# Substitutions in a minibinder against a DUF6504 domain-containing protein

The target is a DUF6504 domain-containing protein from the FCB group.

Target sequence: MTEEILEKVEVVCWFRGGAVLPCRFRWNGRVYRIARVSSSWESREGEHRNLHYTVSTMSGDAYEIHLDTGSMTWQLDYGYGST

Starting binder sequence: METARAEVDADGDRVSYEQRRLDDDGEPETVRNYFYLNADLRPLIAGAGVGDVDPDPEEIREARREASEEEASDLLEYLSPVVREAIRRARAAR

In silico complex, binder last:
């Protein structure tokens, strides 16, 4: 089950090895620690790229977030149900 | 029309900035980000978004230990010119 969210979120990320690696995000006042990144990909919007990540949190829930490199803002796009 | 301002903390290793811009729909928005930097002023770890989520001190120490490499991204290449100039001014004022 996929829930469309499309909300701006705060993200702590590392800059390592030429990559951006999200560690946790804050949504609606709650912090979600990322246990693993299950996939990542890029999309292009005009002159800049969006960096997309499917992540699982320490609670076991899965989410999709992305970074807009043109504005340096993060958005939580989808939540994924376990079933 | 963009404006930006930046602050550098007392130790000179955390830079924050606030940018006022128009989004894709022409609506005003405020973007805030902060970065912890190494001695060569390259980013180690950052918070990005509309508020503040600070790394804890152990995360910052670990990032500094592992960030001695010539790996790639200069964060400043992603920032708009207005933001880059605001950061430059804030560093110079220290």
């Amino acid at each position: 089950m996929t829930e469309e969210i499309l909300e701006k979120v705060e993200v702590v990320c590392w800059f390592r090895g030429g990559a951006v690696l999200p560690c946790r995000f804050r949504w609606n006042g709650r912090v979600y620690r990322i246990a693993r990144v299950s996939s990542s990909w890029e999309s292009r919007e005009g002159e800049h790229r969006n960096l997309h990540y499917t992540v699982s949190t320490m609670s076991g829930d899965a989410y999709e977030i992305h970074l807009d490199t043109g504005s340096m803002t993060w958005q939580l796009d989808y939540g994924y149900g376990s079933t | 029309m963009e404006t930006a301002r930046a602050e550098v903390d007392a130790d000179g290793d955390r830079v924050s900035y606030e940018q006022r811009r128009l989004d894709d729909d022409g609506e005003p928005e405020t973007v805030r980000n902060y970065f912890y930097l190494n001695a060569d002023l390259r980013p180690l770890i950052a918070g990005a978004g509309v508020g503040d989520v600070d790394p804890d001190p152990e995360e910052i120490r670990e990032a500094r230990r592992e960030a001695s490499e010539e790996e790639a991204s200069d964060l400043l290449e992603y920032l708009s010119p207005v933001v880059r100039e605001a950061i430059r001014r804030a560093r110079a004022a220290r």

All structures and binding outcomes described here are computed predictions rather than measurements.

## 1. Glu59 to Leu

Once Glu59 in the binder's first helix is changed to Leu, the binder is predicted to grip the target more loosely than the starting design does. Glu59 forms a salt bridge with target Arg24, whereas the Leu variant cannot be placed on the target with confidence. Leucine has no charge to offer the arginine, so loss of the pairing is a plausible cause. The starting sequence remains the working design.

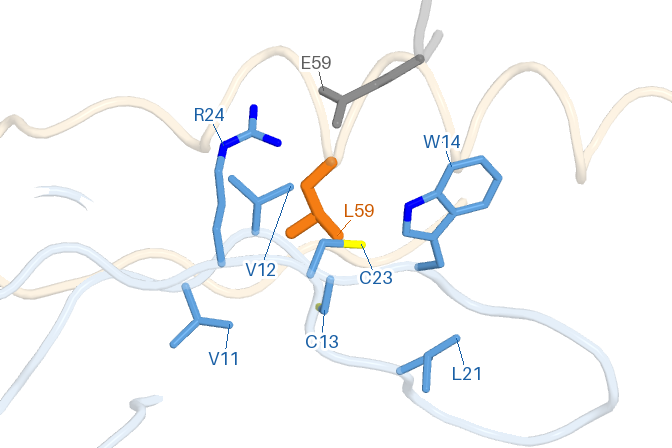
Glu59 to Leu is overlaid on the earlier pose, with the old side chain gray, the new one orange and target residues, including Val12, Trp14 and Arg24, blue. Dashes in these pictures mark polar contacts in a single prediction; only those that persist from model to model count as bonds in the text.

## 2. Glu59 to Asp

The result for Glu59 to Asp is that predicted binding deteriorates. Aspartate keeps the negative charge but is one methylene shorter, and again no reliable binding mode emerges. Together, the two substitutions suggest that pairing with target Arg24 needs both the charge and the reach of glutamate. Glu59 is retained.

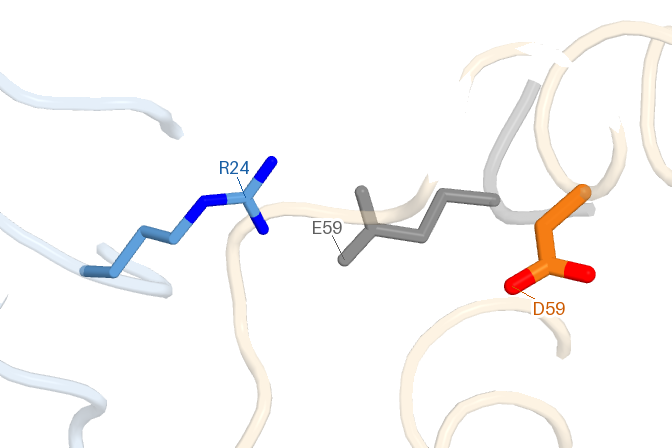
Glu59 to Asp is overlaid on the earlier pose beside target Arg24.

## 3. Tyr34 to Pro

Following the substitution of Tyr34 to Pro, predicted affinity decreases relative to the working design. Tyr34, in the binder's third strand, only grazes target Val12, and the variant's placement is uncertain. Proline lacks a backbone amide hydrogen and fits poorly within strands, so damage to the binder's sheet is a likelier cause than the loss of so small a contact. Tyr34 stays.

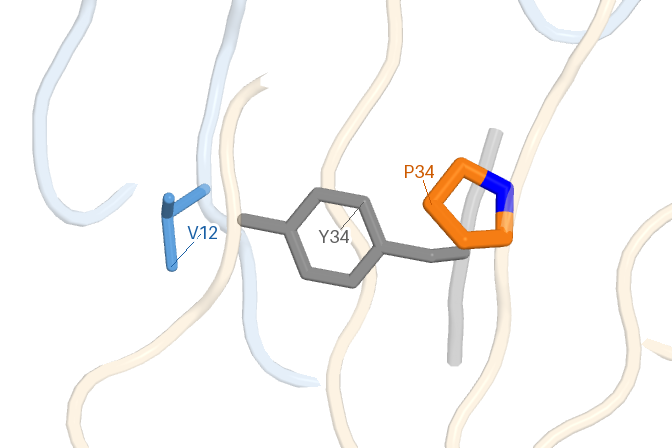
Tyr34 to Pro is shown with target Val12.

## 4. Pro55 to Tyr

When introduced into this binder, Pro55 to Tyr impairs modelled binding. The loop proline makes marginal contact with target Val12 and Arg24, and the variant yields no dependable complex. Tyrosine may be too bulky here, or the loop may rely on proline's restricted backbone. The substitution is not carried forward.

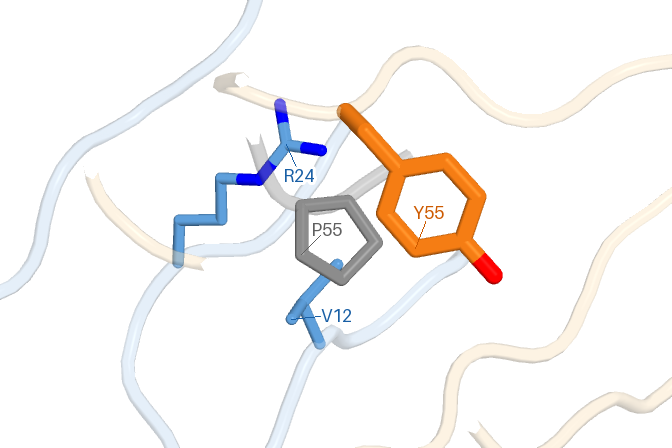
Pro55 to Tyr is shown with target Val12 and Arg24.

## 5. Ser80 to Pro

With Ser80 changed to Pro, the binder is expected to grip the target far more tightly than the working design does. Ser80 lies in a loop and has no persistent target contact, whereas Pro80 rests against target Met72. Binder Tyr17 and Phe35 also come to lie against that methionine, and binder Leu75 reaches target Gly18. An unfavorable approach between binder Asp24 and target Glu45 disappears, as does contact between binder Val53 and target Val12.

Proline supplies a nonpolar ring and may also stiffen the loop, helping several side chains gather around the exposed methionine. This variant becomes the working design.

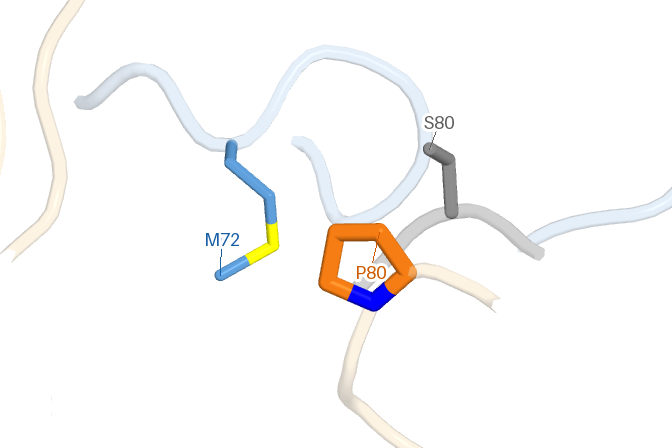
Ser80 to Pro is shown with target Met72, with the old binder overlaid on the new pose.

## 6. Leu75 to Gly

For Leu75 to Gly, predicted binding holds steady. The loop leucine lies against target Phe15, Gly18 and Ala19, while glycine keeps only a glancing contact with Phe15. Elsewhere, binder Gln19 gains packing against target Ser71. Either the leucine contributes little despite its contacts, or small adjustments offset its removal. The working design keeps Leu75.

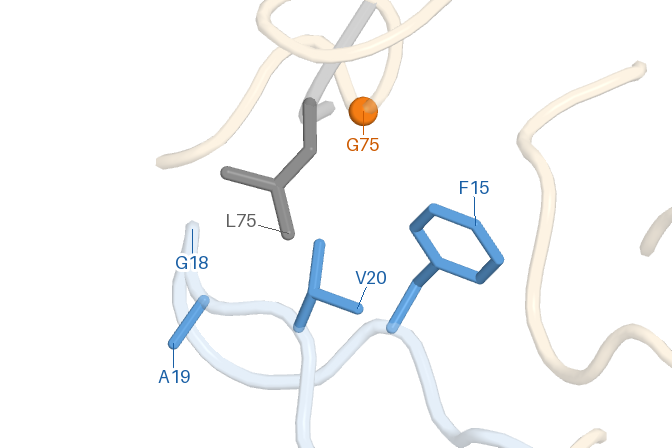
Leu75 to Gly is shown with target Phe15, Gly18, Ala19 and Val20.

## 7. Pro43 to Asn

Computed affinity after Pro43 to Asn falls below that of the working design. Pro43, in the loop just before the binder's fourth strand, sits against target Phe15. Asn43 makes no lasting contact, although binder Val53 regains its contact with target Val12. The nonpolar proline ring probably suits the aromatic surface better than a polar amide does, and it is retained.

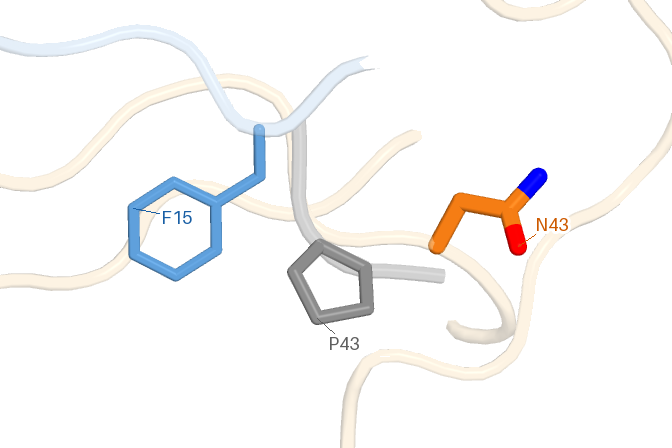
Pro43 to Asn is shown with target Phe15.

## 8. Ala46 to Glu

Introducing Ala46 to Glu impairs predicted binding. Ala46, in the fourth strand, shares a backbone hydrogen bond with target Cys13 and touches target Phe15. Glutamate keeps both interactions and adds packing against Cys13, but binder Phe35 loses contact with target Met72. A long, charged side chain is probably costly in this largely nonpolar space and may disturb its neighbors. Ala46 stays.

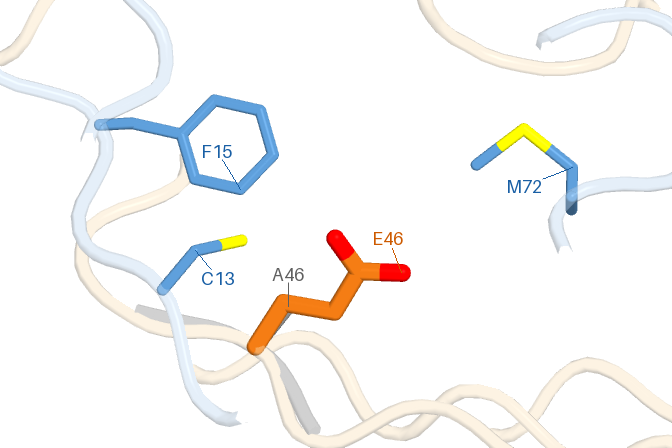
Ala46 to Glu is shown with target Cys13, Phe15 and Met72.

## 9. Ser73 to Asp

Once Ser73 is changed to Asp, the binder is predicted to hold the target about as tightly as the working design does. The loop serine only brushes target Arg16, Gly17 and Gly18. Aspartate settles against Gly18 and forms a hydrogen bond to its backbone. The cost of drawing a carboxylate away from water may cancel the value of that bond. The working design is unchanged.

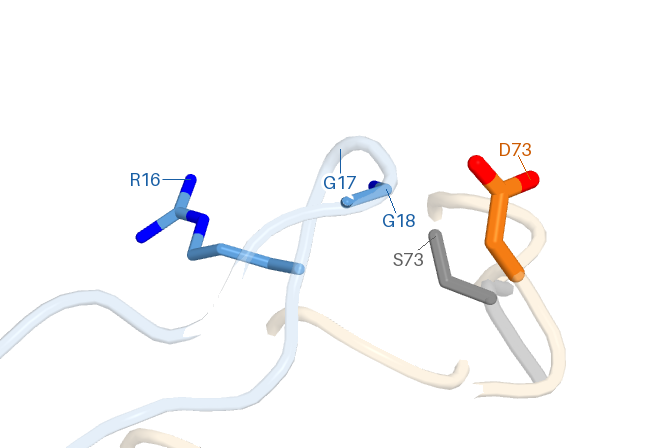
Ser73 to Asp is shown with target Arg16, Gly17 and Gly18.

## 10. Glu66 to Tyr

The outcome for Glu66 to Tyr is that modelled binding deteriorates. From the first helix, Glu66 lies against target Trp14 and forms a salt bridge with target Arg16. Tyrosine contacts both residues but cannot supply the charge pair. Target Arg24 gains a salt bridge from binder Asp56 and packing from binder Glu59, which apparently do not compensate. Glu66 is retained.

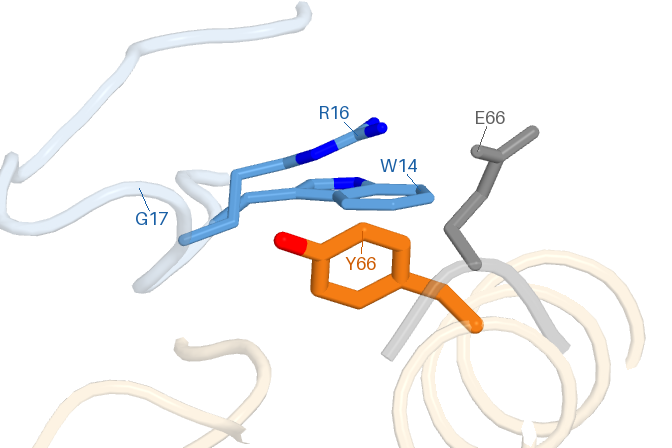
Glu66 to Tyr is shown with target Trp14, Arg16 and Gly17.

## 11. Glu66 to Trp

With the working design as reference, predicted affinity following Glu66 to Trp decreases. The larger ring spreads over target Trp14, Phe15 and Arg16, and binder Glu59 again packs against target Arg24. As with tyrosine, the salt bridge from position 66 is lost. Both results suggest that complementing the charge of target Arg16 matters more here than adding aromatic surface, and Glu66 stays.

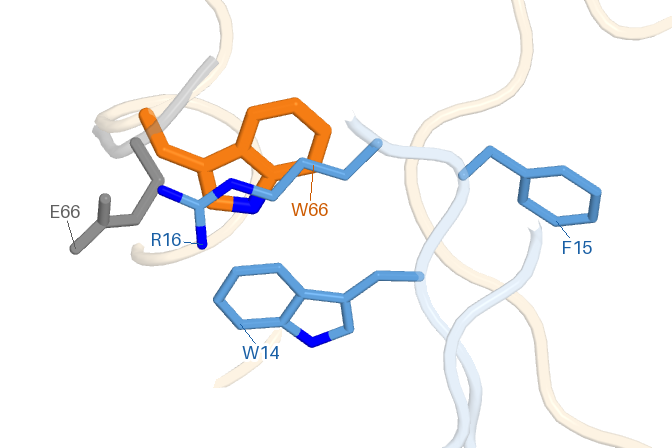
Glu66 to Trp is shown with target Trp14, Phe15 and Arg16.

## 12. Arg21 to Ser

When introduced into the binder's second strand, Arg21 to Ser impairs computed binding. Arg21 sits near the similarly charged target Lys8, while serine has no consistent target contact. Relieving that repulsion might seem helpful, but the backbone of target Met72 also changes partners, losing a hydrogen bond from binder Asn33 and gaining one with the backbone of binder Gly49. Binder Glu59 adds packing against target Arg24. These contacts do not clearly explain the decline, and Arg21 is kept.

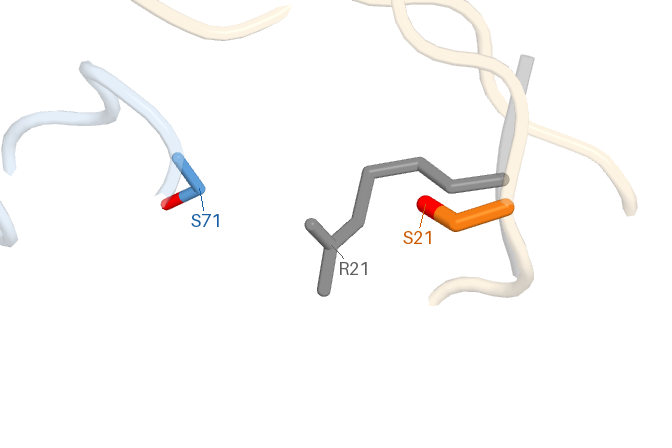
Arg21 to Ser is shown with target Ser71.

## 13. Asp52 to Glu

With Asp52 changed to Glu, the binder is expected to grip more loosely than the working design does. The backbone of Asp52, a loop residue, forms a hydrogen bond to target Arg26. Glu52 loses this bond and only skims target Glu10, although binder Asp56 gains a salt bridge with target Arg24. Since the charge is unchanged, the extra length may alter the loop's shape or bring two acidic groups closer. Asp52 remains.

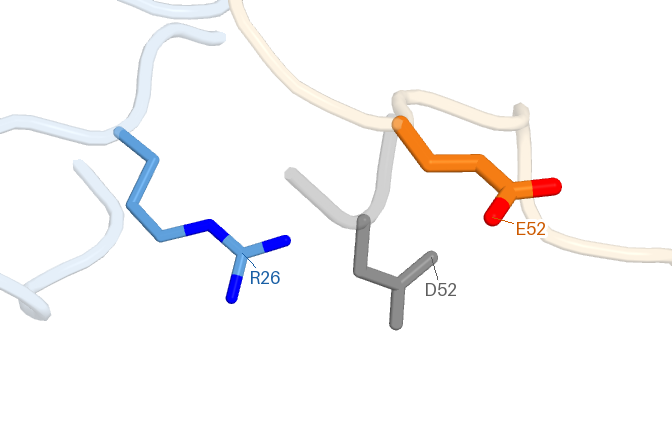
Asp52 to Glu is shown with target Arg26.

## 14. Gln19 to Leu

For Gln19 to Leu, predicted binding improves. Gln19, in the second strand, forms a hydrogen bond to the backbone of target Ser71, and leucine packs against that residue instead. Binder Tyr17 now supplies a hydrogen bond to the same backbone and also lies against the serine, while binder Pro80 reaches target Gly70. The target loop thus appears to gain a closer fit without losing a polar partner. Leu19 joins Pro80 in the working design.

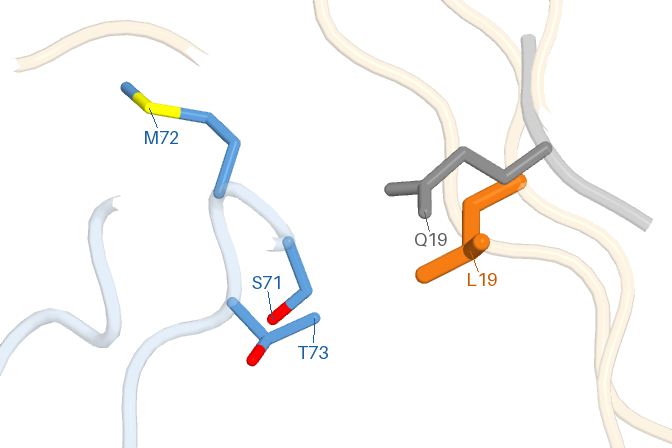
Gln19 to Leu is shown with target Ser71, Met72 and Thr73.

## 15. Val31 to Ile

Modelled affinity following Val31 to Ile is maintained at the level of the working design. At this third-strand position, both residues rest against target Thr73. Both are nonpolar, beta-branched and well suited to strands, and the added carbon finds no new partner. The working design keeps Val31.

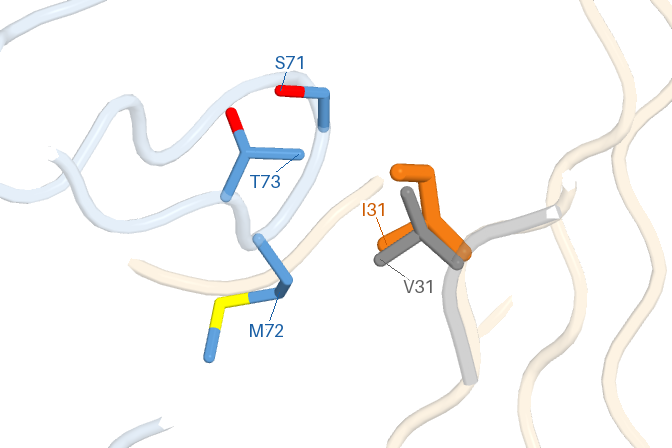
Val31 to Ile is shown with target Ser71, Met72 and Thr73.

## 16. Ile45 to Val

Introducing Ile45 to Val impairs predicted binding. Ile45, in the fourth strand, spans target Val12 and Trp14, but the shorter valine reaches only Trp14. Binder Tyr17 also loses its hydrogen bond and packing with target Ser71, and binder Tyr78 loses contact with target Val20.

New hydrogen bonds run from the backbones of binder Gly51 and Asp52 to target Glu10 and Arg26, respectively, and binder Glu59 meets target Val12. These gains appear insufficient, suggesting that isoleucine's full length helps seat the binder. Ile45 is retained.

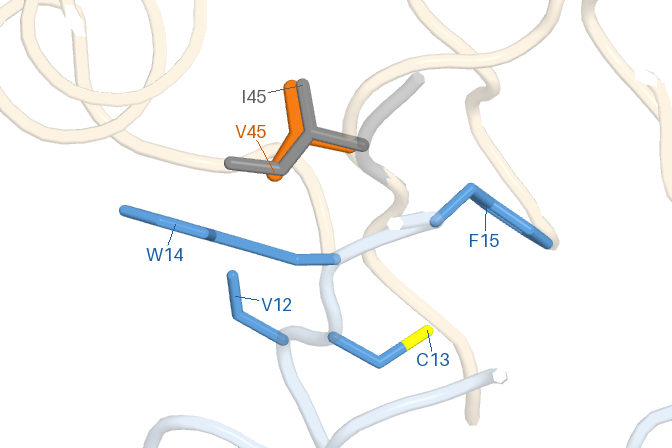
Ile45 to Val is shown with target Val12, Cys13, Trp14 and Phe15.

## 17. Ile60 to Leu

Once Ile60 is changed to Leu, the binder is predicted to grip the target far more loosely than the working design does. Neither side chain makes sustained contact with the target from this position in the first helix. Elsewhere, binder Tyr17 loses target Met72 and binder Pro80 loses target Gly70. Altered branching may disturb the binder's internal packing, but the contacts alone do not account for so large an effect. Ile60 stays.

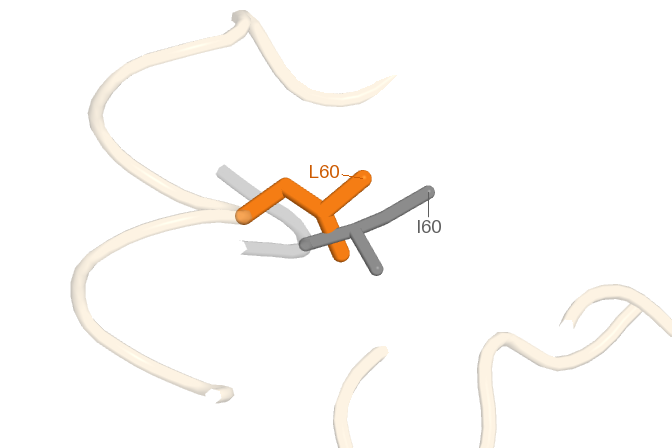
Ile60 to Leu is shown with no target residue near enough to be drawn.

## 18. Asn33 to Ala

The result for Asn33 to Ala is that computed binding improves. Asn33, in the third strand, touches target Met72 and forms a hydrogen bond to its backbone. Alanine gives up the bond but keeps the packing, and binder Ala48 now meets the methionine too. The backbone of binder Gly51 gains a hydrogen bond to target Glu10, and binder Glu59 packs against target Arg24. A small nonpolar side chain may let the methionine settle more closely into the binder. Ala33 is carried forward.

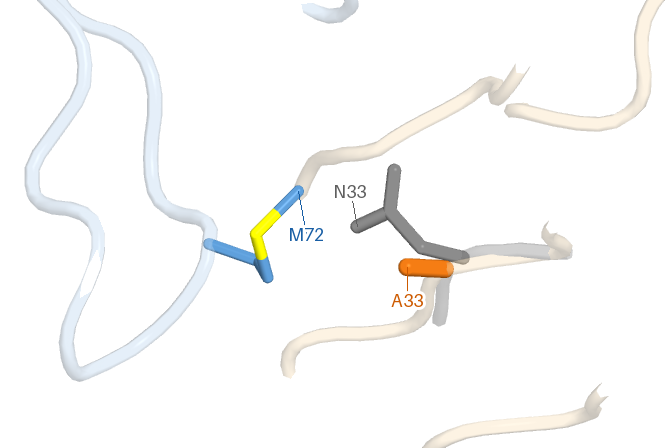
Asn33 to Ala is shown with target Met72.

## The final design and what the target favors

The best design overall combines Ser80 to Pro, Gln19 to Leu and Asn33 to Ala. It is predicted to bind far better than the starting design, and its interface is modelled with confidence.

Final binder sequence: METARAEVDADGDRVSYELRRLDDDGEPETVRAYFYLNADLRPLIAGAGVGDVDPDPEEIREARREASEEEASDLLEYLPPVVREAIRRARAAR

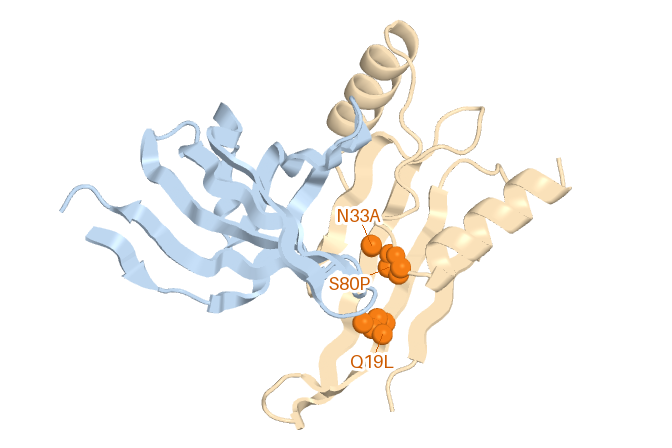
The final complex is shown with the target pale blue, the binder pale orange and the substituted Leu19, Ala33 and Pro80 side chains as orange spheres.

The predictions favor a binder that pairs a strand with the target's, using the backbones of binder Leu44, Ala46 and Ala48 to bond with target Phe15, Cys13 and Val11. Along this pairing, isoleucine is preferred at binder position 45 to cover target Val12 and Trp14, with a small uncharged residue at 46 and proline at 43 against target Phe15.

They also favor a largely nonpolar surround for target Met72, built from binder Tyr17, Ala33, Phe35, Ala48 and Pro80, with binder Leu19 against target Ser71. On the binder's helix, glutamates are preferred at position 59, which pairs with target Arg24 and Arg33 in the final model, and at 66, which pairs with target Arg16. Binder positions 31, 73 and 75 tolerate the one substitution tried at each.

The predictions disfavor shortening or neutralizing binder Glu59, exchanging Glu66 for an aromatic residue, and placing glutamate at 46, proline at strand position 34 or tyrosine at loop position 55. They also favor keeping binder Arg21, Asp52 and especially Ile60, where seemingly harmless substitutions weaken modelled binding even though these side chains offer the target little directly.